Q: A loop tyrosine, followed by a proline and an asparagine, stands out on this target, a pyridoxamine 5'-phosphate oxidase N-terminal domain-containing protein from Lactobacillaceae.

The target sequence is: MAKLTSEMKELFASEFPFLATADKNGNPKVGPKGSFKVYDDEHLAYVEWTGKEAFANLKASGKAAVAVASKPKNAGFRFEGTAHIYYPNSPEYTEAKEKGGFGDGIAIVVIDVERIYQLKASAQSDDLLDESVPARRG

The starting design, a 68-residue minibinder, is: QNLSPAEAAEDARNYREVAKLFLEITKLARAKGISNEEINRAFDEVLAKDYPPLQLRQEAEKMVRALQ

The two are predicted to dock like this:
Amino acid sequence: MAKLTSEMKELFASEFPFLATADKNGNPKVGPKGSFKVYDDEHLAYVEWTGKEAFANLKASGKAAVAVASKPKNAGFRFEGTAHIYYPNSPEYTEAKEKGGFGDGIAIVVIDVERIYQLKASAQSDDLLDESVPARRG
Amino acid sequence: QNLSPAEAAEDARNYREVAKLFLEITKLARAKGISNEEINRAFDEVLAKDYPPLQLRQEAEKMVRALQ
């Protein structure tokens, strides 16, 4: 698992997060998820209310990207990973509500953060900051 | 279409009730020995119907009754 730094958590708390997904045909969808927040150093989570739109894509592929960015701060991060969907009776749903302080919803979606990229208006945009798979090192 | 604040609040209430019903459905189904995979499949299937929130609640209520 990749780990979120304090800067990443602060930016995530101050900026509106966007979730990107794709359907089985590769059609992308990107939109705001206001309930998205840092769950812990290695996970992001949000509460799902409707079961529509991006949620259907997550069920189909399990793949998610989450972005936060601030133009005034010239700072931004993209978090990529695997989505896990927990319905209300699962122990993981109950734990996420207690640990994360979420309201009620039809599911809690937890993202295992696998890769973190820097986003900013510079030649260094998309620099890989962290990765959960160390195969390249060895 | 835009929803009034009252309509949005009603939808939110219905979705909250669905979350409680999903919990009840899972408890009842597990008591009958239904696997977690089957329970999740049932939730996936009812959500795939793309019901309006009141109708989704009504369908979840039917699922509870079928398990009682």

How do they fit together?

A: The starting design has no reliable placement on the target. All structures here are model-generated, and all binding effects are predicted from those interfaces, not measured. Each variant is built on the best design so far, the working design, and compared with it.

Q: Do A19N and F22W in helix 1, with N40L in helix 2, make the association less stable?

A: Yes, it is predicted to be less stable. Neither design has a dependable pose, so contacts cannot say why.

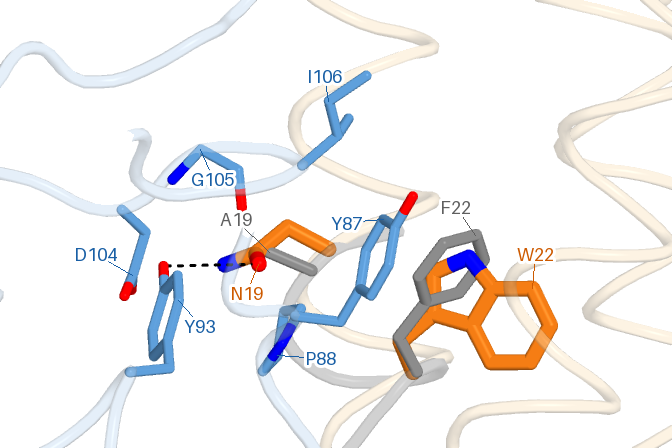
A19N and F22W, with old side chains gray and new ones orange, near target residues in blue, including Tyr87, Pro88 and Ile106. Only one of the repeated predictions is pictured each time, with dashes for its possible hydrogen bonds; a bond that most other predictions lack is treated as absent in the text.

Q: For binding, is the A19I, R30Y, F43M variant an upgrade or a downgrade?

A: A predicted downgrade. Again there is no trustworthy interface to interpret, and the starting design stays.

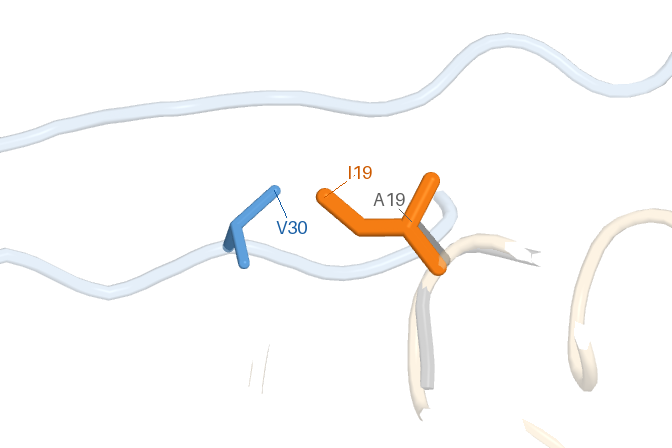
A19I beside target Val30, with the old binder laid onto the new pose.

Q: Does the L23K, T26V, N36S variant bind more tightly than the working design?

A: Yes, far more tightly in the prediction, and all three mutations carry forward. A definite pose appears. In binder helix 1, Lys23 rests against target Pro88 and forms a salt bridge with target Asp104, a pairing leucine cannot make. Binder Val26, with a methyl in place of threonine's hydroxyl, lies against target Pro88 and Asn89. In helix 2, the backbone of binder Ser36 hydrogen-bonds to that asparagine. Credit belongs to the set.

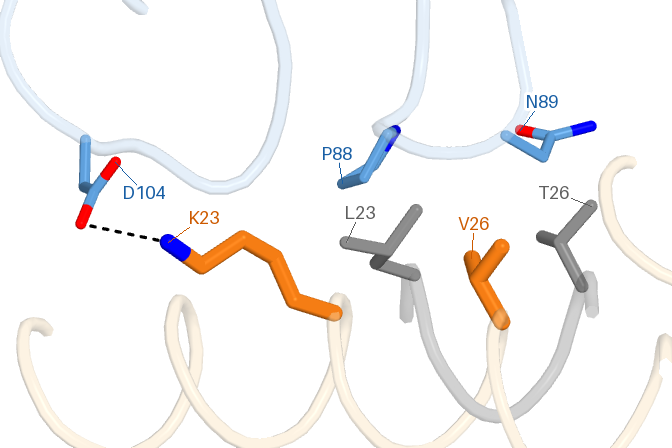
L23K and T26V with target Pro88, Asn89 and Asp104.

Q: Do K23I, R30E and N40T weaken or strengthen binding?

A: They greatly weaken predicted binding, and the pose changes. Binder position 23 loses its salt bridge, while positions 30 and 40 give up hydrogen bonds to target Asn89. Binder Thr40 lands instead by target Lys33, Gly34 and Trp49. The lost polar links probably help set the earlier orientation.

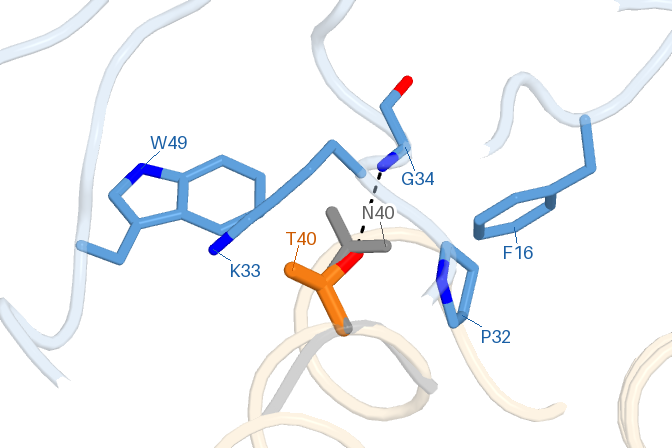
N40T with target Lys33, Gly34 and Trp49, the old binder laid onto the new pose.

Q: What is your best estimate for R30K with N40T: is binding strengthened, weakened or preserved?

A: Strengthened, by this estimate, and both are kept. Like their predecessors, binder Lys30 hydrogen-bonds to the backbone of target Asn89, and binder Thr40 touches target Tyr87 while bonding to Asn89. Binder Ser36 adds a hydrogen bond to that asparagine, and binder Lys23 settles against target Asp104, suggesting a closer fit. N40T also appears in the previous variant, so its effect is hard to judge apart from its companions.

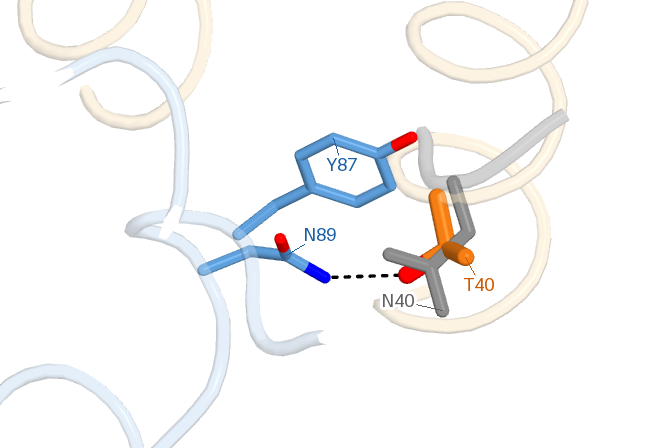
N40T with target Tyr87 and Asn89.

Q: Do Q1N, D11N and K23H make the association less stable?

A: No, predicted stability is about the same, and they are not adopted. Binder positions 1 and 11 make no lasting contact. Binder His23 lacks the salt bridge but hydrogen-bonds to target Tyr93 and the backbone of target Gly105, which may compensate.

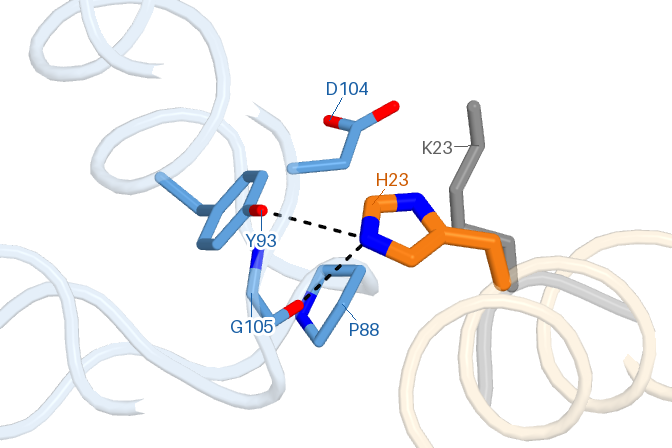
K23H with target Pro88, Tyr93, Asp104 and Gly105.

Q: Is the Y15N, A19K, K30S variant an upgrade or a downgrade?

A: A large predicted downgrade, with no reliable pose. In the working design, binder Tyr15, Ala19 and Lys30 meet target Thr50, Gly105 and Asn89, respectively. Alanine against glycine suggests a close approach, perhaps too close for lysine.

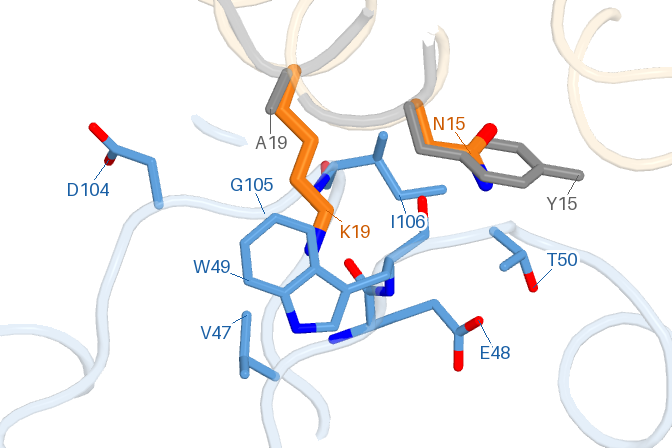
A19K and Y15N laid onto the earlier pose, near target Trp49, Thr50 and Gly105.

Q: Does the S36D, D44P, A48L variant bind more tightly?

A: No, far less tightly as modelled, and its placement becomes uncertain. Binder Asp44 normally pairs its charge with target Lys59 and hydrogen-bonds to target Tyr87. Proline offers neither interaction and may distort helix 2, though the other mutations could contribute.

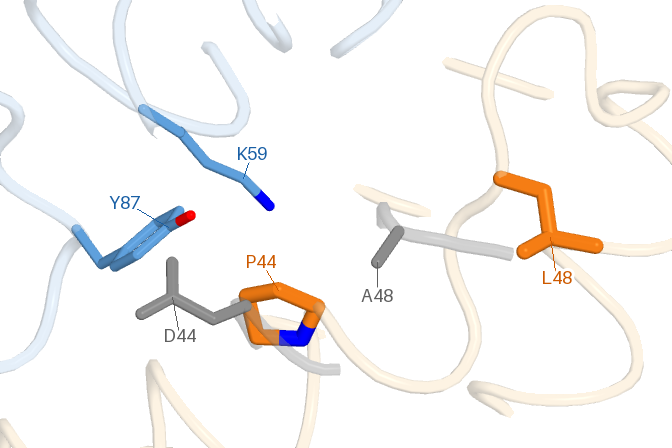
D44P and A48L laid onto the earlier pose, with target Lys59 and Tyr87.

Q: Do Y15Q, P52S and Q55E weaken or strengthen binding?

A: They strengthen predicted binding and join the working design. Binder Gln15 only grazes target Trp49 and Thr50, whereas tyrosine rests on the latter. Binder loop position 52 still just brushes target Lys52, and position 55 in helix 3 has no steady partner. Binder Val18 gains contact with target Ile106, while binder Asp50 loses a backbone hydrogen bond to target Lys52. These contacts do not clearly explain the gain.

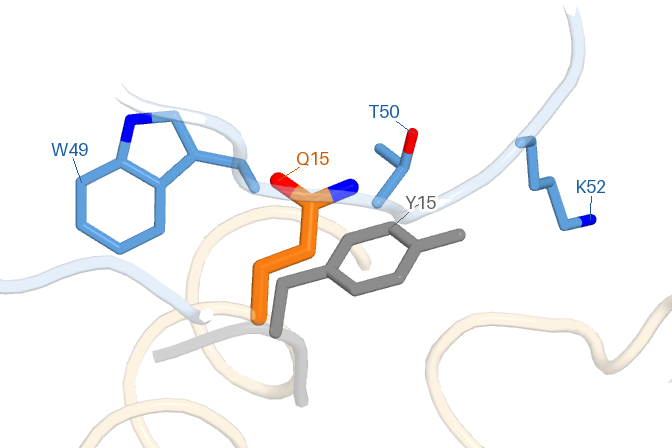
Y15Q with target Trp49, Thr50 and Lys52.

Q: Do T40F and L47N make the association less stable?

A: Yes, much less stable in the prediction, with no convincing pose. Binder Leu47, in helix 2, nestles among target Phe55, Tyr87 and Ile106, a hydrophobic patch that probably suits asparagine poorly. Phenylalanine at binder position 40 also cannot supply threonine's hydrogen bond to target Asn89.

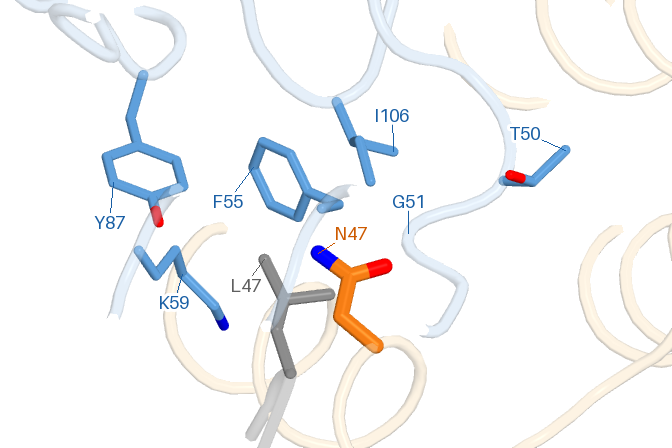
L47N with target Phe55, Tyr87 and Ile106.

Q: Is V26L with F43I an upgrade or a downgrade?

A: A steep predicted downgrade, leaving no settled pose. Binder Val26 fits against target Pro88 and Asn89, and binder Phe43 against target Tyr87. Both replacements remain hydrophobic, so shape seems to matter at one or both positions.

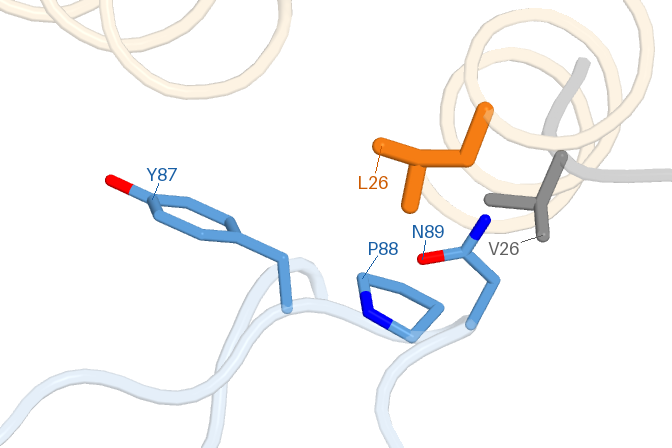
V26L with target Tyr87, Pro88 and Asn89.

Q: Does the A48K, L56H variant bind more tightly than the working design?

A: No, it is predicted to bind far less tightly. Both positions have marginal contact at most, before and after. However, binder Asp44 loses its packing and backbone hydrogen bond with target Lys59, and binder Lys30 no longer rests on target Asn89. A new lysine near target Lys59 might repel it.

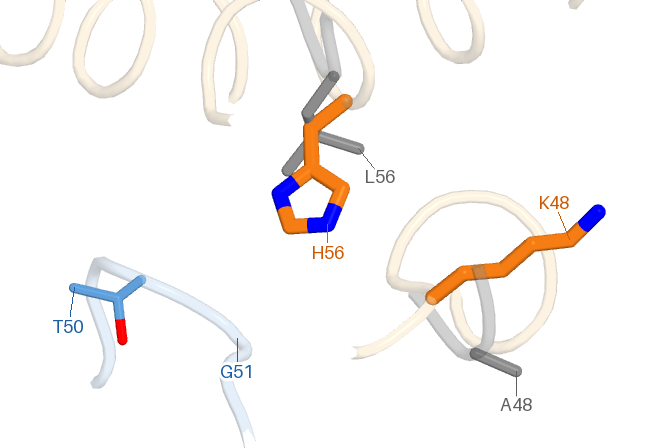
L56H and A48K with target Thr50 and Gly51.

Q: Do D44N, L47M and D50N weaken or strengthen binding?

A: They sharply weaken computed binding. Binder Met47 still covers the hydrophobic patch, and binder Asn44 keeps the hydrogen bonds. But turning both aspartates into neutral amides removes the salt bridges to target Lys59 and Lys52, which suggests that charge itself matters.

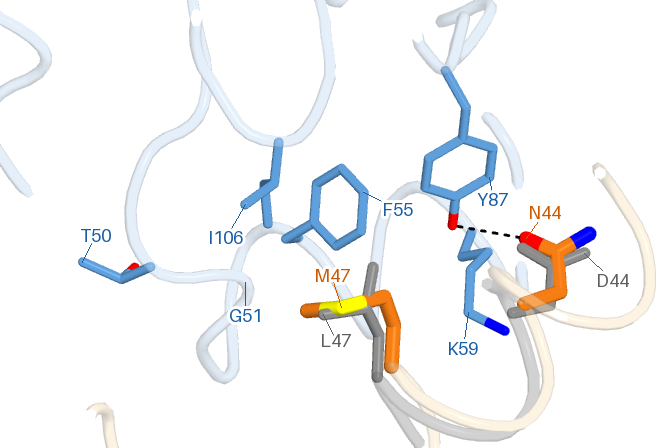
L47M and D44N with target Phe55, Lys59, Tyr87 and Ile106.

Q: Could you estimate whether I39V, T40S and Y51V strengthen, weaken or preserve binding?

A: They weaken it greatly, by this estimate. Binder Val39 and Val51 retain the old contacts. Binder Ser40 still bonds to target Asn89 but, lacking threonine's methyl, leaves target Tyr87. Binder Asp50 loses its salt bridge and binder Val18 and Lys30 their packing, so smaller side chains may loosen the wider interface.

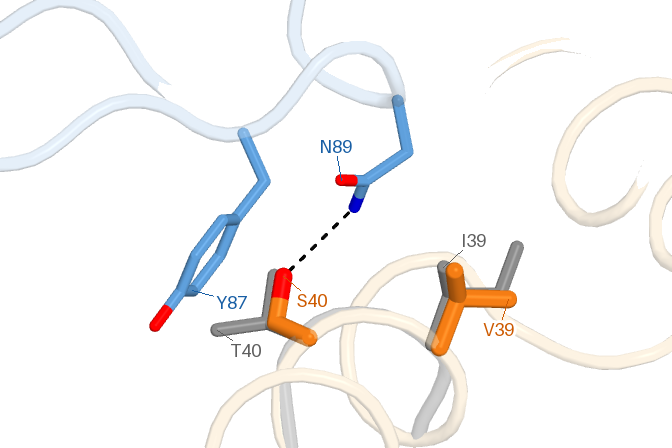
T40S and I39V with target Tyr87 and Asn89.

Q: Do Q15L, K23S and E61Q make the association less stable?

A: Yes, far less stable as computed. Binder Leu15 gains packing against target Trp49 and Thr50, and binder position 61 remains without a steady contact. Binder Ser23 hardly reaches target Pro88 and has no salt bridge to target Asp104, plausibly the main cost. Binder Val18 also leaves target Ile106.

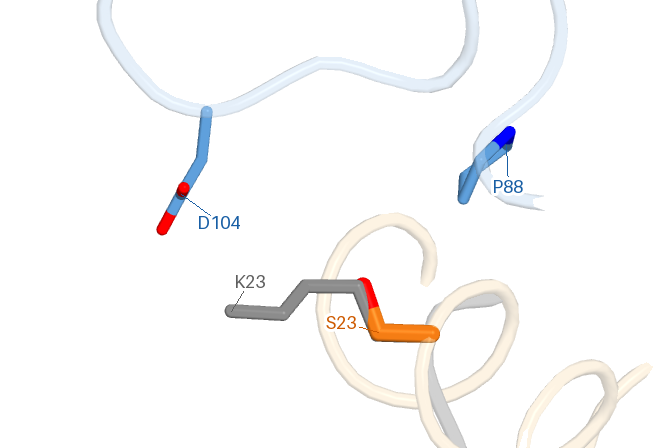
K23S with target Pro88 and Asp104.

Q: Is the K30E, L47F, Y51Q variant an upgrade or a downgrade?

A: A major predicted downgrade. Binder Glu30 only skims target Asn89, where lysine lies against it. Binder Gln51 keeps the backbone bond to target Lys52. Binder Phe47 occupies the hydrophobic patch, but binder Val18 and Asp44 lose packing against target Ile106 and Lys59, perhaps displaced by the ring.

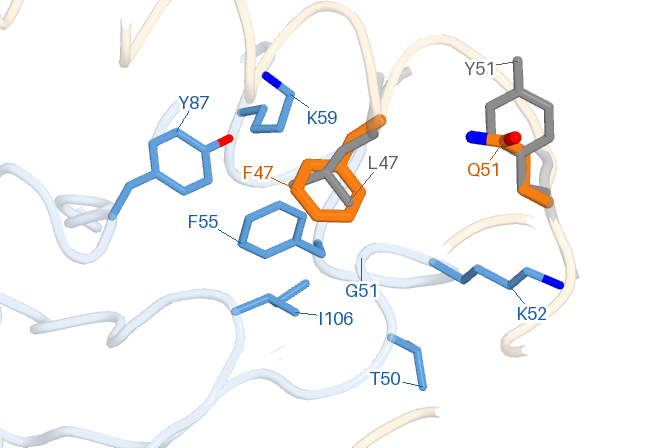
L47F and Y51Q with target Lys52, Phe55, Tyr87 and Ile106.

Q: Does the S36P, T40N, L47M variant bind more tightly?

A: No, much less tightly, the prediction says. Proline has neither a backbone NH nor a hydroxyl, and binder position 36 loses its hydrogen bonds to target Asn89. Binder Asn40 still bonds to that residue, but positions 40 and 47 both come away from target Tyr87. Either loss could matter.

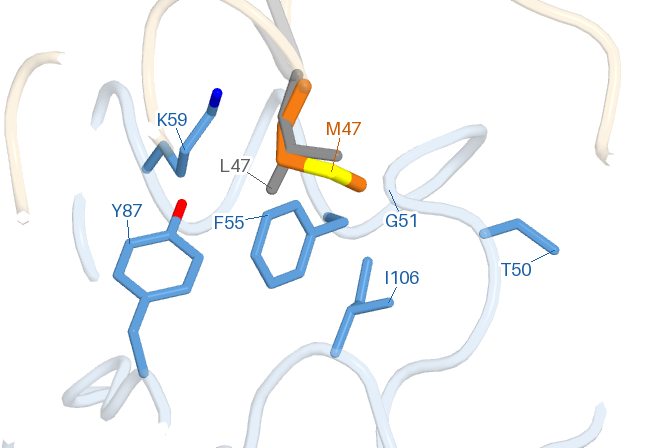
L47M with target Gly51, Phe55, Tyr87 and Ile106.

Q: Do A19S and L47F weaken or strengthen binding?

A: They weaken modelled binding by a wide margin. Binder Ser19 adds contact with target Asp104, and binder Phe47 with target Gly51 and Lys59. Yet binder Asp44 loses its packing and backbone bond with that lysine. Both phenylalanine variants disturb this pairing, which hints at crowding.

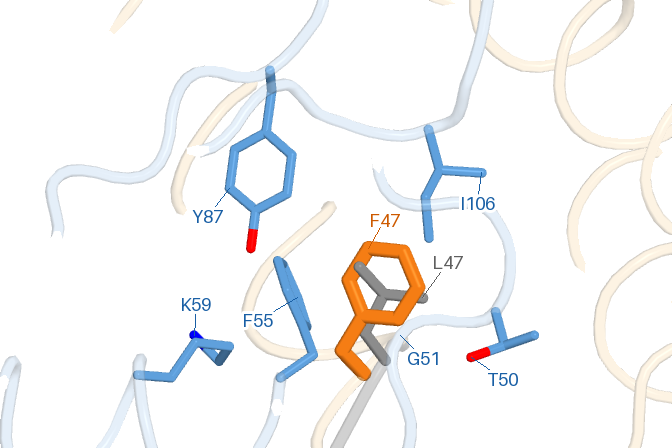
L47F with target Gly51, Phe55, Lys59, Tyr87 and Ile106.

Q: By your best estimate, do D44I and L47S strengthen, weaken or preserve binding?

A: They weaken it severely, by this estimate, and no dependable pose remains. Isoleucine cannot form aspartate's salt bridge with target Lys59, and serine is probably too small and polar to replace leucine on the hydrophobic patch.

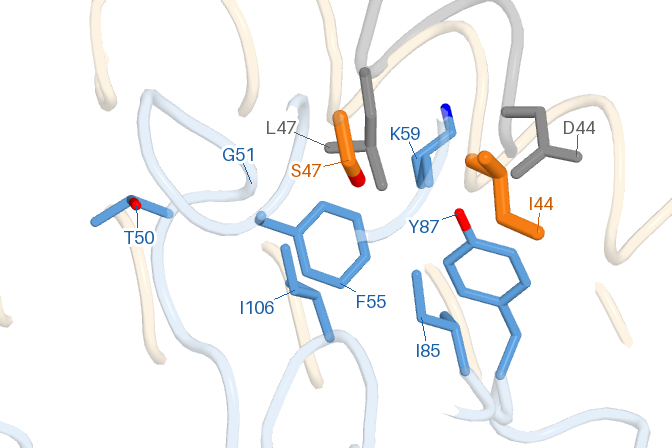
L47S and D44I laid onto the earlier pose, with target Phe55, Lys59, Tyr87 and Ile106.

Q: Which design comes out best overall?

A: The one carrying Y15Q, L23K, T26V, R30K, N36S, N40T, P52S and Q55E. It is predicted to bind far better than the start, with a confidently modelled interface.

Its sequence is: QNLSPAEAAEDARNQREVAKLFKEIVKLAKAKGISSEEITRAFDEVLAKDYSPLELRQEAEKMVRALQ

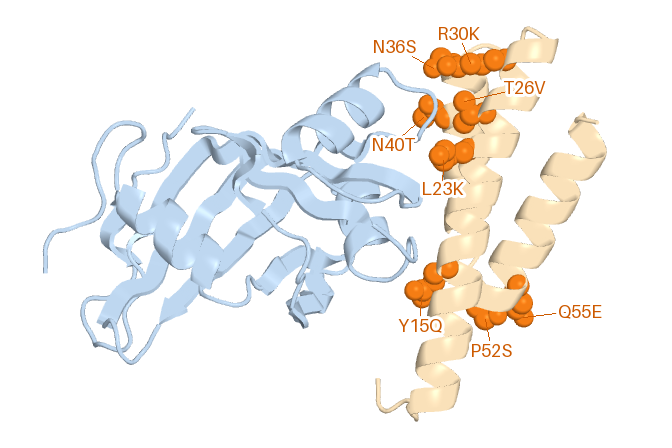
The final complex, with the target pale blue, the binder pale orange and side chains that differ from the start as orange spheres.

Q: What does this target want from a binder?

A: The predictions favor two helices fitted around the target's Tyr87, Pro88 and Asn89 loop. Binder Ser36 and Thr40 offer small hydrogen-bonding side chains to the asparagine, while binder Val26, Lys30, Ile39 and Phe43 pack along the loop. Next to it, they favor leucine at binder position 47 against target Phe55, Tyr87 and Ile106, with hydrophobic binder Val18 and Phe22 also covering that isoleucine, and small binder Ala19 facing target Gly105.

Around this core they favor complementary charges: binder Asp44 with target Lys59, binder Asp50 with target Lys52, and binder Lys23 with target Asp104, despite the like charge of target Lys97 nearby. Histidine appears tolerable at binder position 23.

The predictions disfavor variants that neutralize those binder aspartates, put proline in helix 2, enlarge Ala19, or replace Leu47, even with a side chain that touches more of the target. Because every variant combines mutations, these preferences are inferences, but together they point to matched shape and charge over added bulk.